Fitting a small helical binder to an archaeal winged-helix domain

How can a binder cover a greasy surface that has charged groups all around it? This site, on an ArnR1-like winged helix-turn-helix domain-containing protein from a Candidatus Bathyarchaeota archaeon, mixes phenylalanines, leucines and tyrosines with several lysines. A partner has to bury the hydrophobic parts without stranding polar groups away from water. Every structure and outcome here is computed, with a prediction rather than an experiment deciding each comparison.

The target sequence is MAFERKFQLVKAVLLKLEKKPMRWTPLLKAMIQECGSPPRLYYTLKFLEKNGFAEKILIKDKPHWNITPKGRELLKALLFDAKN

The starting binder, a 65-residue minibinder, is MSEEEKEDLKIAEDLIEELIKKRKESESEEEKKSYKKAAKLLIKAMKESGRADPEEINYLLYLLN

The binder meets the target mainly through its first two helices. Each design swaps binder residues in the template, meaning the best design so far, and is compared with it. Swaps carry forward only when a design becomes the template.

Would Arg51→Ala hurt how this binder sticks to the target? No, it is predicted to help, and this design becomes the template. The binder's loop arginine lies against target Lys50 and hydrogen-bonds to target Asn51. Alanine keeps the first contact, while binder Ser49 takes over the hydrogen bond and binder Asp8 gains a salt bridge to target Lys50. Removing a positive charge beside a lysine plausibly helps.

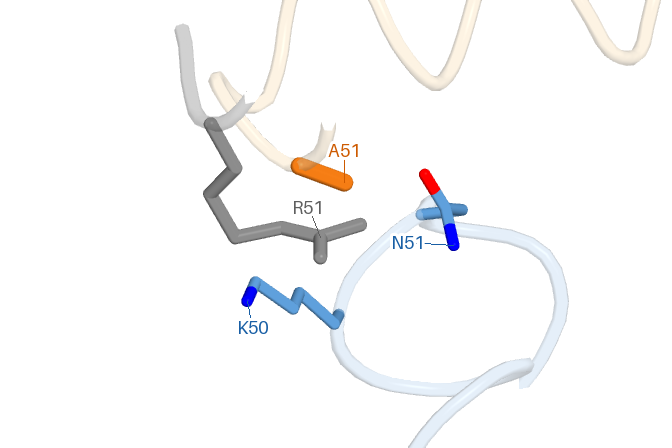
Arg51→Ala beside target Lys50 and Asn51, with the old side chain gray, the new one orange and target residues blue. In every panel, a dashed line is a polar contact in that particular model; the text counts only contacts that most of the models share.

Is it true that the Glu7→Arg + Leu15→Phe design and the template bind about equally? No, the new design is predicted to bind better and becomes the template. Binder Arg7 still rests on target Tyr43 but loses the glutamate's salt bridge to target Lys6. Binder Phe15 keeps target Phe7 and Val10 and trades Phe47 for Leu78. A larger ring may fill this hydrophobic patch better, though the credit belongs to the pair.

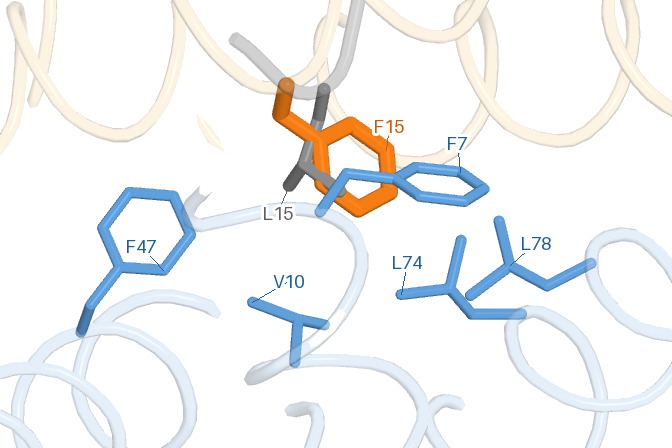
Leu15→Phe among target Phe7, Val10, Phe47, Leu74 and Leu78.

Does binding rise after Ile11→Val + Glu18→Asp? No, it is predicted to fall sharply. Valine keeps target Phe47 but loses the isoleucine's contact with target Lys6, and binder Asp8 slips off Phe47. The new aspartate gains target Phe3 and a hydrogen bond to the backbone of target Phe7. Thinner packing may outweigh those gains.

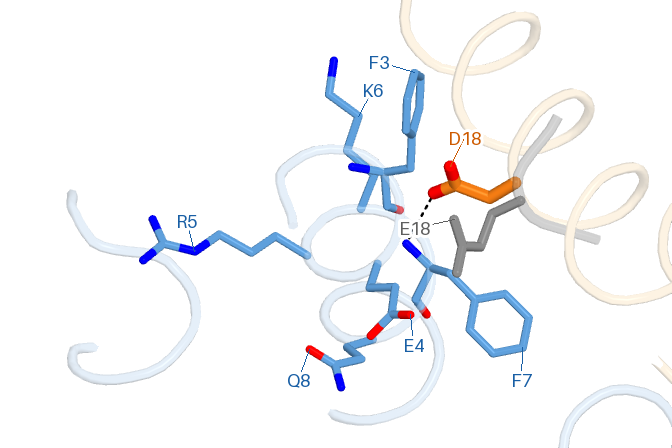
Glu18→Asp near target Phe3, Lys6 and Phe7.

Is it correct to say that Glu31→Asp + Glu48→Gln outperforms the template? No, it is predicted to do far worse, and the model cannot place it reliably. In the template, binder Glu31 touches target Phe80 and binder Glu48 pairs with target Lys70. Shortening one and neutralizing the other could weaken both contacts.

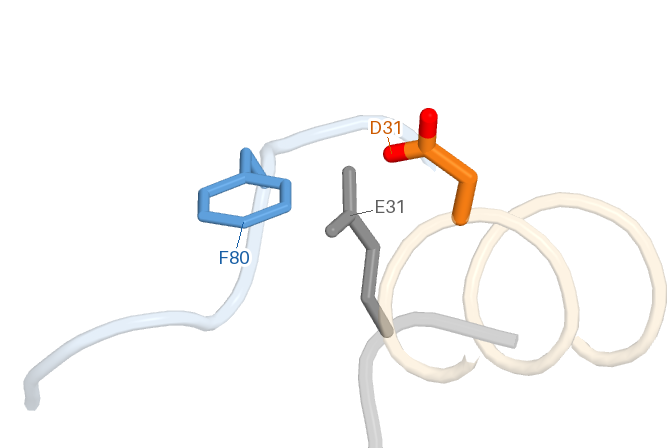
Glu31→Asp beside target Phe80.

Is Leu19→Phe + Lys22→Leu harmful or helpful to the complex? It is predicted to be very harmful. Both binder positions touch target Phe7 before and after, and the phenylalanine also reaches target Leu78. These contacts do not explain the loss.

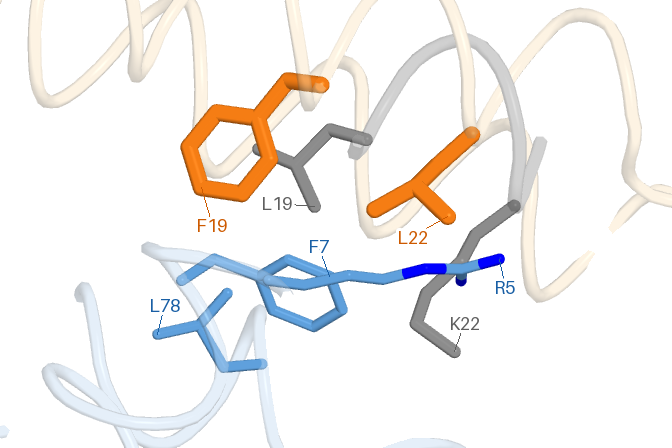
Leu19→Phe + Lys22→Leu near target Phe7 and Leu78.

Would Phe15→Met + Glu30→Trp hurt binding? Yes, it is predicted to hurt badly, leaving no dependable bound structure. Methionine replaces the rigid ring against target Phe7, Val10 and Leu78 with a flexible chain, while tryptophan adds bulk where glutamate touches target Phe80. Either could be responsible.

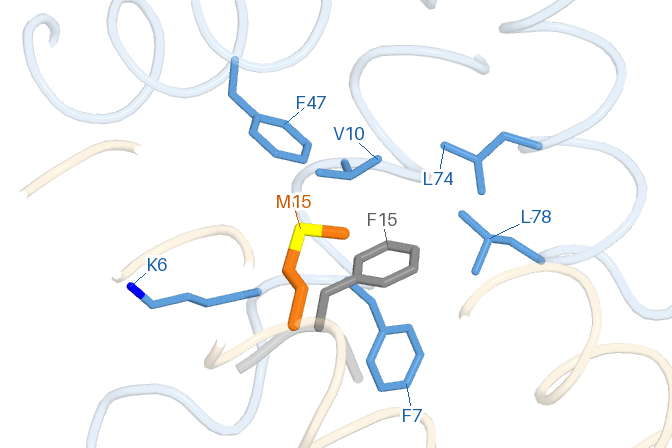
Phe15→Met among target Phe7, Val10, Phe47 and Leu78.

Do the Asp14→Lys + Leu41→Gln design and the template bind about equally? No, the new design is predicted to be far worse, and its position is uncertain. Binder Asp14 only grazes target Lys6, but a lysine there could bring like charges together. Glutamine puts a polar group where binder Leu41 lies against target Glu73 and Leu74.

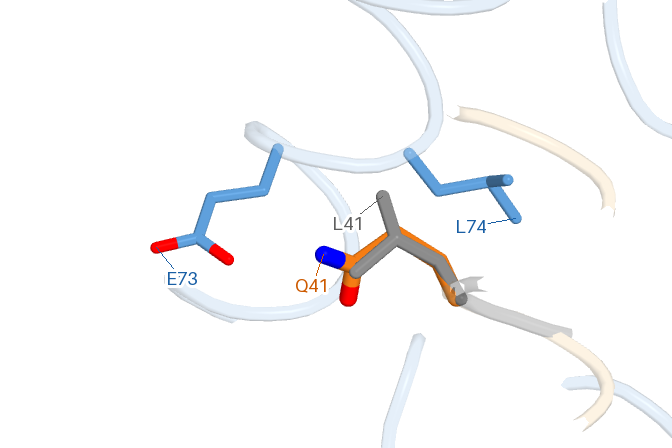
Leu41→Gln beside target Glu73 and Leu74.

Does binding rise after Phe15→Tyr? No, the prediction drops steeply, with no reliable placement of the binder. The only addition is a hydroxyl on the ring that meets target Phe7, Val10 and Leu78. This patch probably offers it too little room or no hydrogen-bond partner to replace water.

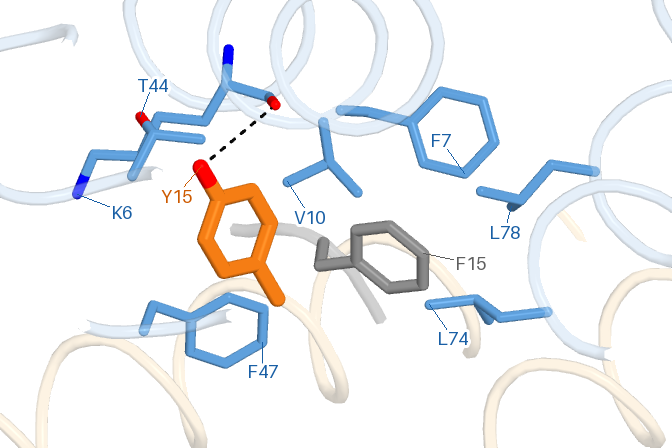
Phe15→Tyr among target Phe7, Val10, Phe47, Leu74 and Leu78.

Does Arg7→Gln + Leu41→Gln outperform the template? No, it is predicted to fall far short, again without a trustworthy complex. The swaps alter the binder's contacts with target Tyr43 and with target Glu73 and Leu74. Both designs containing Gln41 fare badly, which casts suspicion on a polar group there, although neither tests it alone.

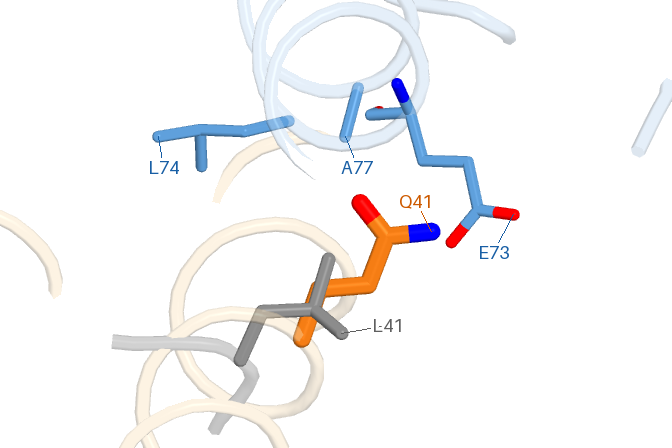
Leu41→Gln near target Glu73, Leu74 and Ala77.

Is Arg7→Glu + Leu19→Ile harmful or helpful? Neither, as the prediction is roughly unchanged, and the template stays. Glutamate keeps target Tyr43 and restores the salt bridge to target Lys6, while isoleucine keeps target Phe7. Binder position 7 seems to tolerate either charge, hinting that Phe15 drives the earlier gain.

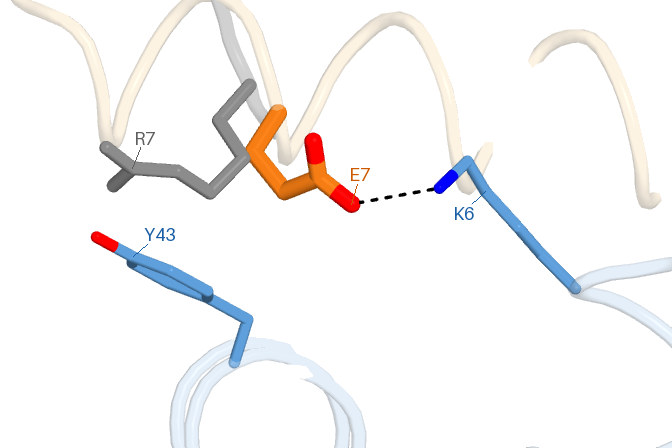
Arg7→Glu beside target Lys6 and Tyr43.

Would Leu42→Ile hurt binding? Yes, it is predicted to hurt. Binder Leu42 touches target Phe47 and Phe53, whereas isoleucine touches Phe53 and Leu74. Binder Asp8 also loses target Phe47, and binder Glu4 loses its salt bridge to target Lys50. In this template, moving the side chain's branch point seems to loosen packing around Phe47.

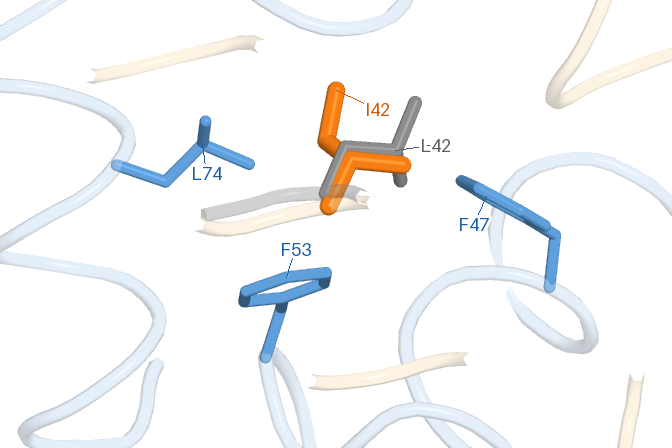
Leu42→Ile among target Phe47, Phe53 and Leu74.

Is it true that Ile11→Ala + Ala38→Gly binds about as well as the template? No, it is predicted to bind much worse. Binder Ala11 scarcely reaches target Lys6 and Phe47, which isoleucine covers. Binder Gly38 only brushes target Leu74 and Ala77, where alanine sits against Ala77 and Leu78. Both swaps probably leave gaps, and glycine also tends to destabilize helices.

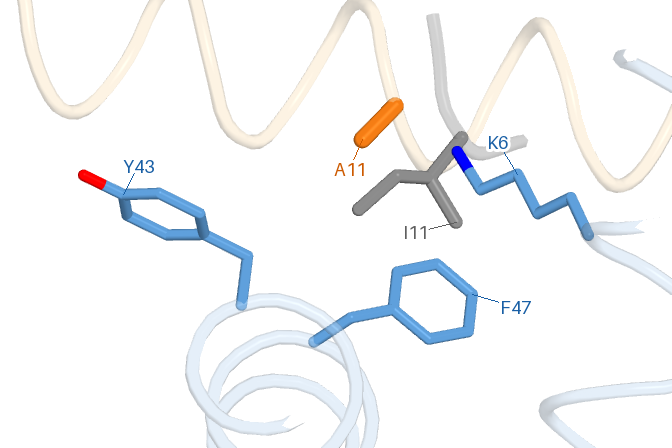
Ile11→Ala near target Lys6, Tyr43 and Phe47.

Does binding rise after Glu4→Leu + Leu41→Val? No, it is predicted to fall a long way. Binder position 4 gives up its salt bridge to target Lys50 and makes no lasting contact in return. Valine keeps target Glu73 and Leu74 and adds Phe53. The lost charge pair may matter, as may valine's poorer fit to a helix.

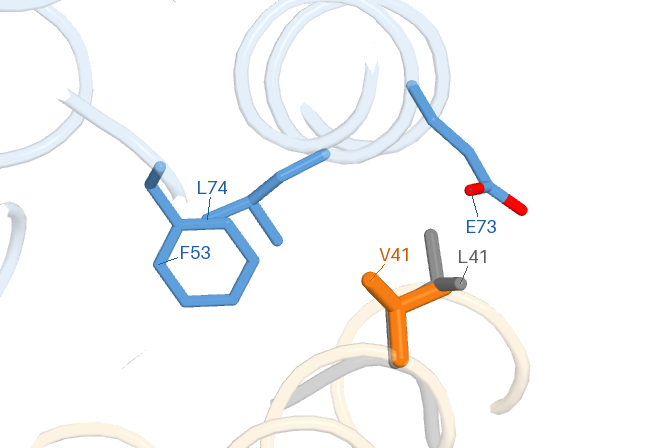
Leu41→Val beside target Phe53, Glu73 and Leu74.

Is it correct to say that Asp8→Ile + Ile11→Tyr outperforms the template? Yes, it is predicted to bind far better, and it becomes the template. Binder Ile8 loses the aspartate's salt bridge to target Lys50 but packs against target Lys46, Phe47 and Lys50. Binder Tyr11 keeps target Lys6 and Phe47, adds Val10, Tyr43 and Thr44, and hydrogen-bonds to Thr44. Binder Glu4 leaves target Lys50 for a hydrogen bond to target Tyr42. Together the swaps appear to bury more surface, including the greasy stems of lysines, while giving the new hydroxyl a partner.

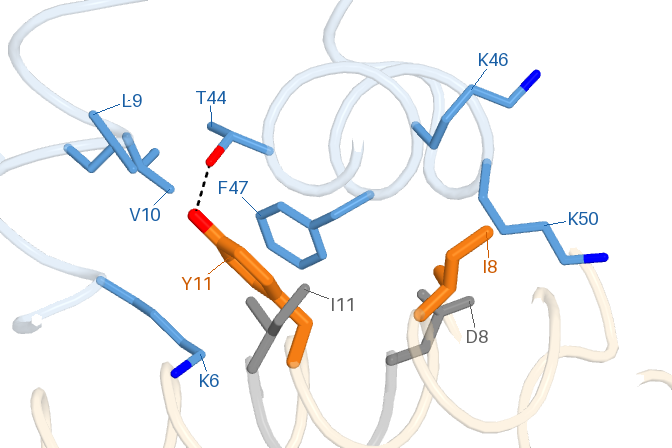
Asp8→Ile + Ile11→Tyr near target Lys6, Val10, Thr44, Lys46, Phe47 and Lys50.

Is Lys22→Arg harmful or helpful? It is predicted to be harmful. Arginine keeps the lysine's contact with target Phe7 and adds a salt bridge to target Glu4. However, binder Glu18 loses its hydrogen bonds to the backbone of target Lys6 and Phe7, which may cost more than the bridge repays.

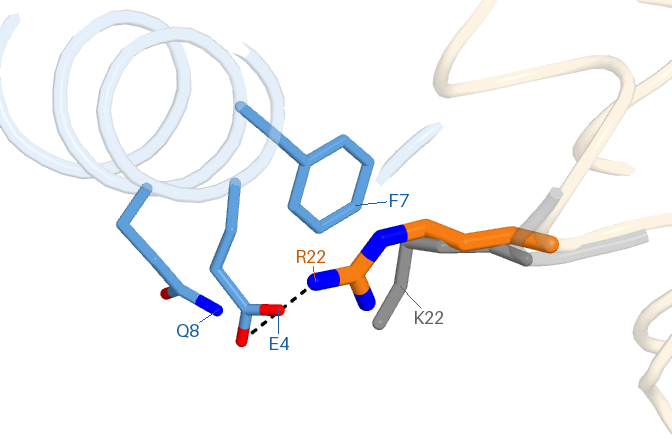
Lys22→Arg near target Glu4, Phe7 and Gln8.

Would Lys21→Phe hurt binding? No, it is predicted to have little effect, and the template stays. The lysine has no stable contact with the target, while phenylalanine reaches target Phe3, and binder Lys22 gains a salt bridge to target Glu4. These peripheral contacts may be too exposed to add much.

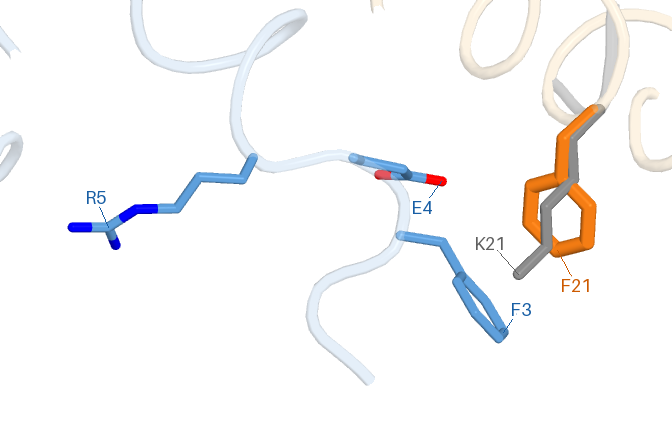
Lys21→Phe near target Phe3, Glu4 and Arg5.

Do the Ala12→Met + Ala38→Thr design and the template bind about equally? No, the new design is predicted to bind worse. Methionine keeps target Phe47 and adds Asn51, and threonine keeps target Leu78. Yet binder Asp14 loses its salt bridge to target Lys6, binder Phe15 loses target Leu78, and binder Lys22 loses target Phe7. The added bulk may nudge the helices out of place.

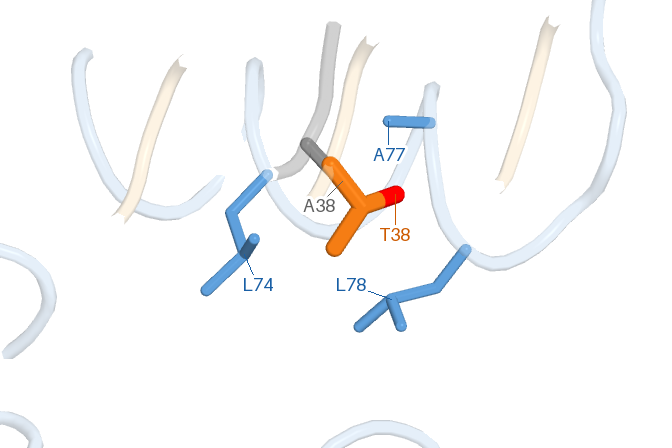
Ala38→Thr beside target Leu74, Ala77 and Leu78.

Does binding rise after Arg7→Asn + Tyr11→Ile? No, it is predicted to fall heavily. Asparagine touches target Tyr43 without the arginine's hydrogen bond. Isoleucine gives up target Val10 and Thr44, hydrogen bond included, and binder Phe15 loses target Phe47. This supports an important role for the tyrosine without isolating it.

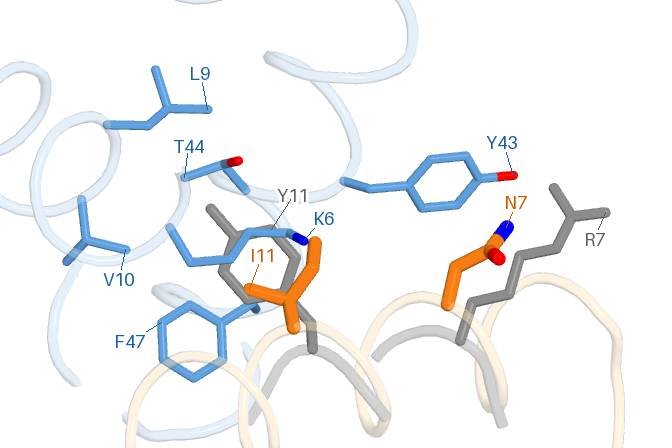
Arg7→Asn + Tyr11→Ile near target Lys6, Val10, Tyr43, Thr44 and Phe47.

Does Lys22→Arg + Leu42→Ile outperform the template? No, the two are predicted to be on par, so the template stays. Arginine again pairs with target Glu4. Isoleucine trades target Asn51 for Leu74 and this time keeps Phe47 along with Phe53, though binder Ile8 shifts from target Phe47 to Tyr43. Each swap alone lowers the prediction, Leu42→Ile in an earlier template, so their effects seem to depend on context.

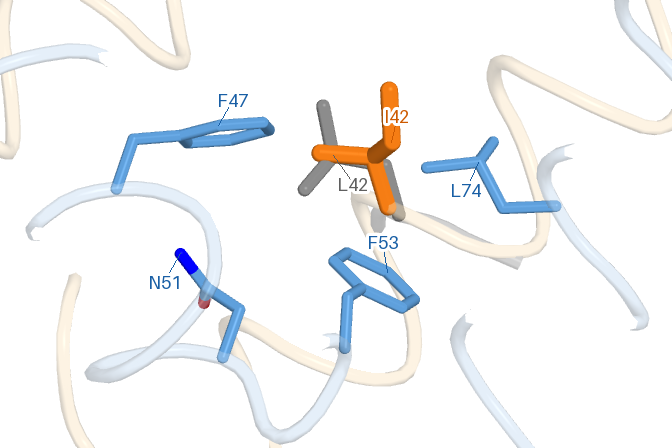
Leu42→Ile among target Phe47, Asn51, Phe53 and Leu74.

The best design overall carries Glu7→Arg + Asp8→Ile + Ile11→Tyr + Leu15→Phe + Arg51→Ala. It is predicted to bind far better than the starting binder, with a confidently modelled interface.

Its sequence is MSEEEKRILKYAEDFIEELIKKRKESESEEEKKSYKKAAKLLIKAMKESGAADPEEINYLLYLLN

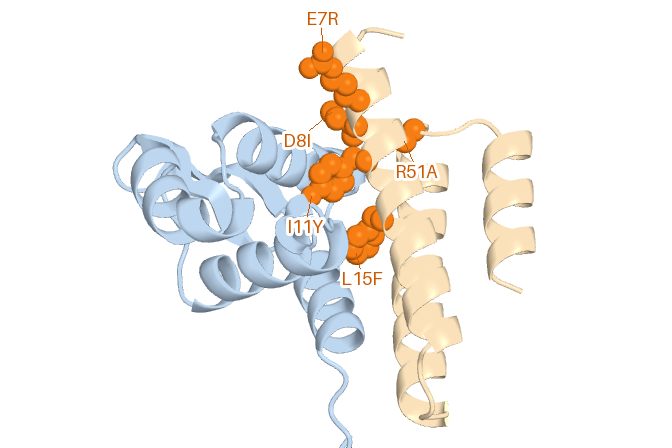
The final complex, with the target pale blue, the binder pale orange and side chains that differ from the start as orange spheres.

So what does this target want from a binder? The predictions favor a hydrophobic core on the first helix: Ile8 against target Phe47 and the neighboring lysines, Tyr11 filling space and hydrogen-bonding to target Thr44, and Phe15 on the patch around target Phe7, Val10 and Leu78. On the second helix they favor leucines at 41 and 42, facing the target's Glu73 and Phe53 regions. Alanine suits the close approaches at binder positions 12 and 38, and also position 51 beside target Lys50.

Around that core, the favored design keeps polar partnerships: binder Glu4 with target Tyr42, Asp14 with target Lys6, Glu18 with the target backbone, and Glu48 with target Lys70. The predictions argue most directly against a hydroxyl at binder position 15. From paired swaps, they also caution against shrinking position 11, making 41 polar, or changing the size of 38. Extra contacts near target Phe3 and Glu4 bring no predicted gain.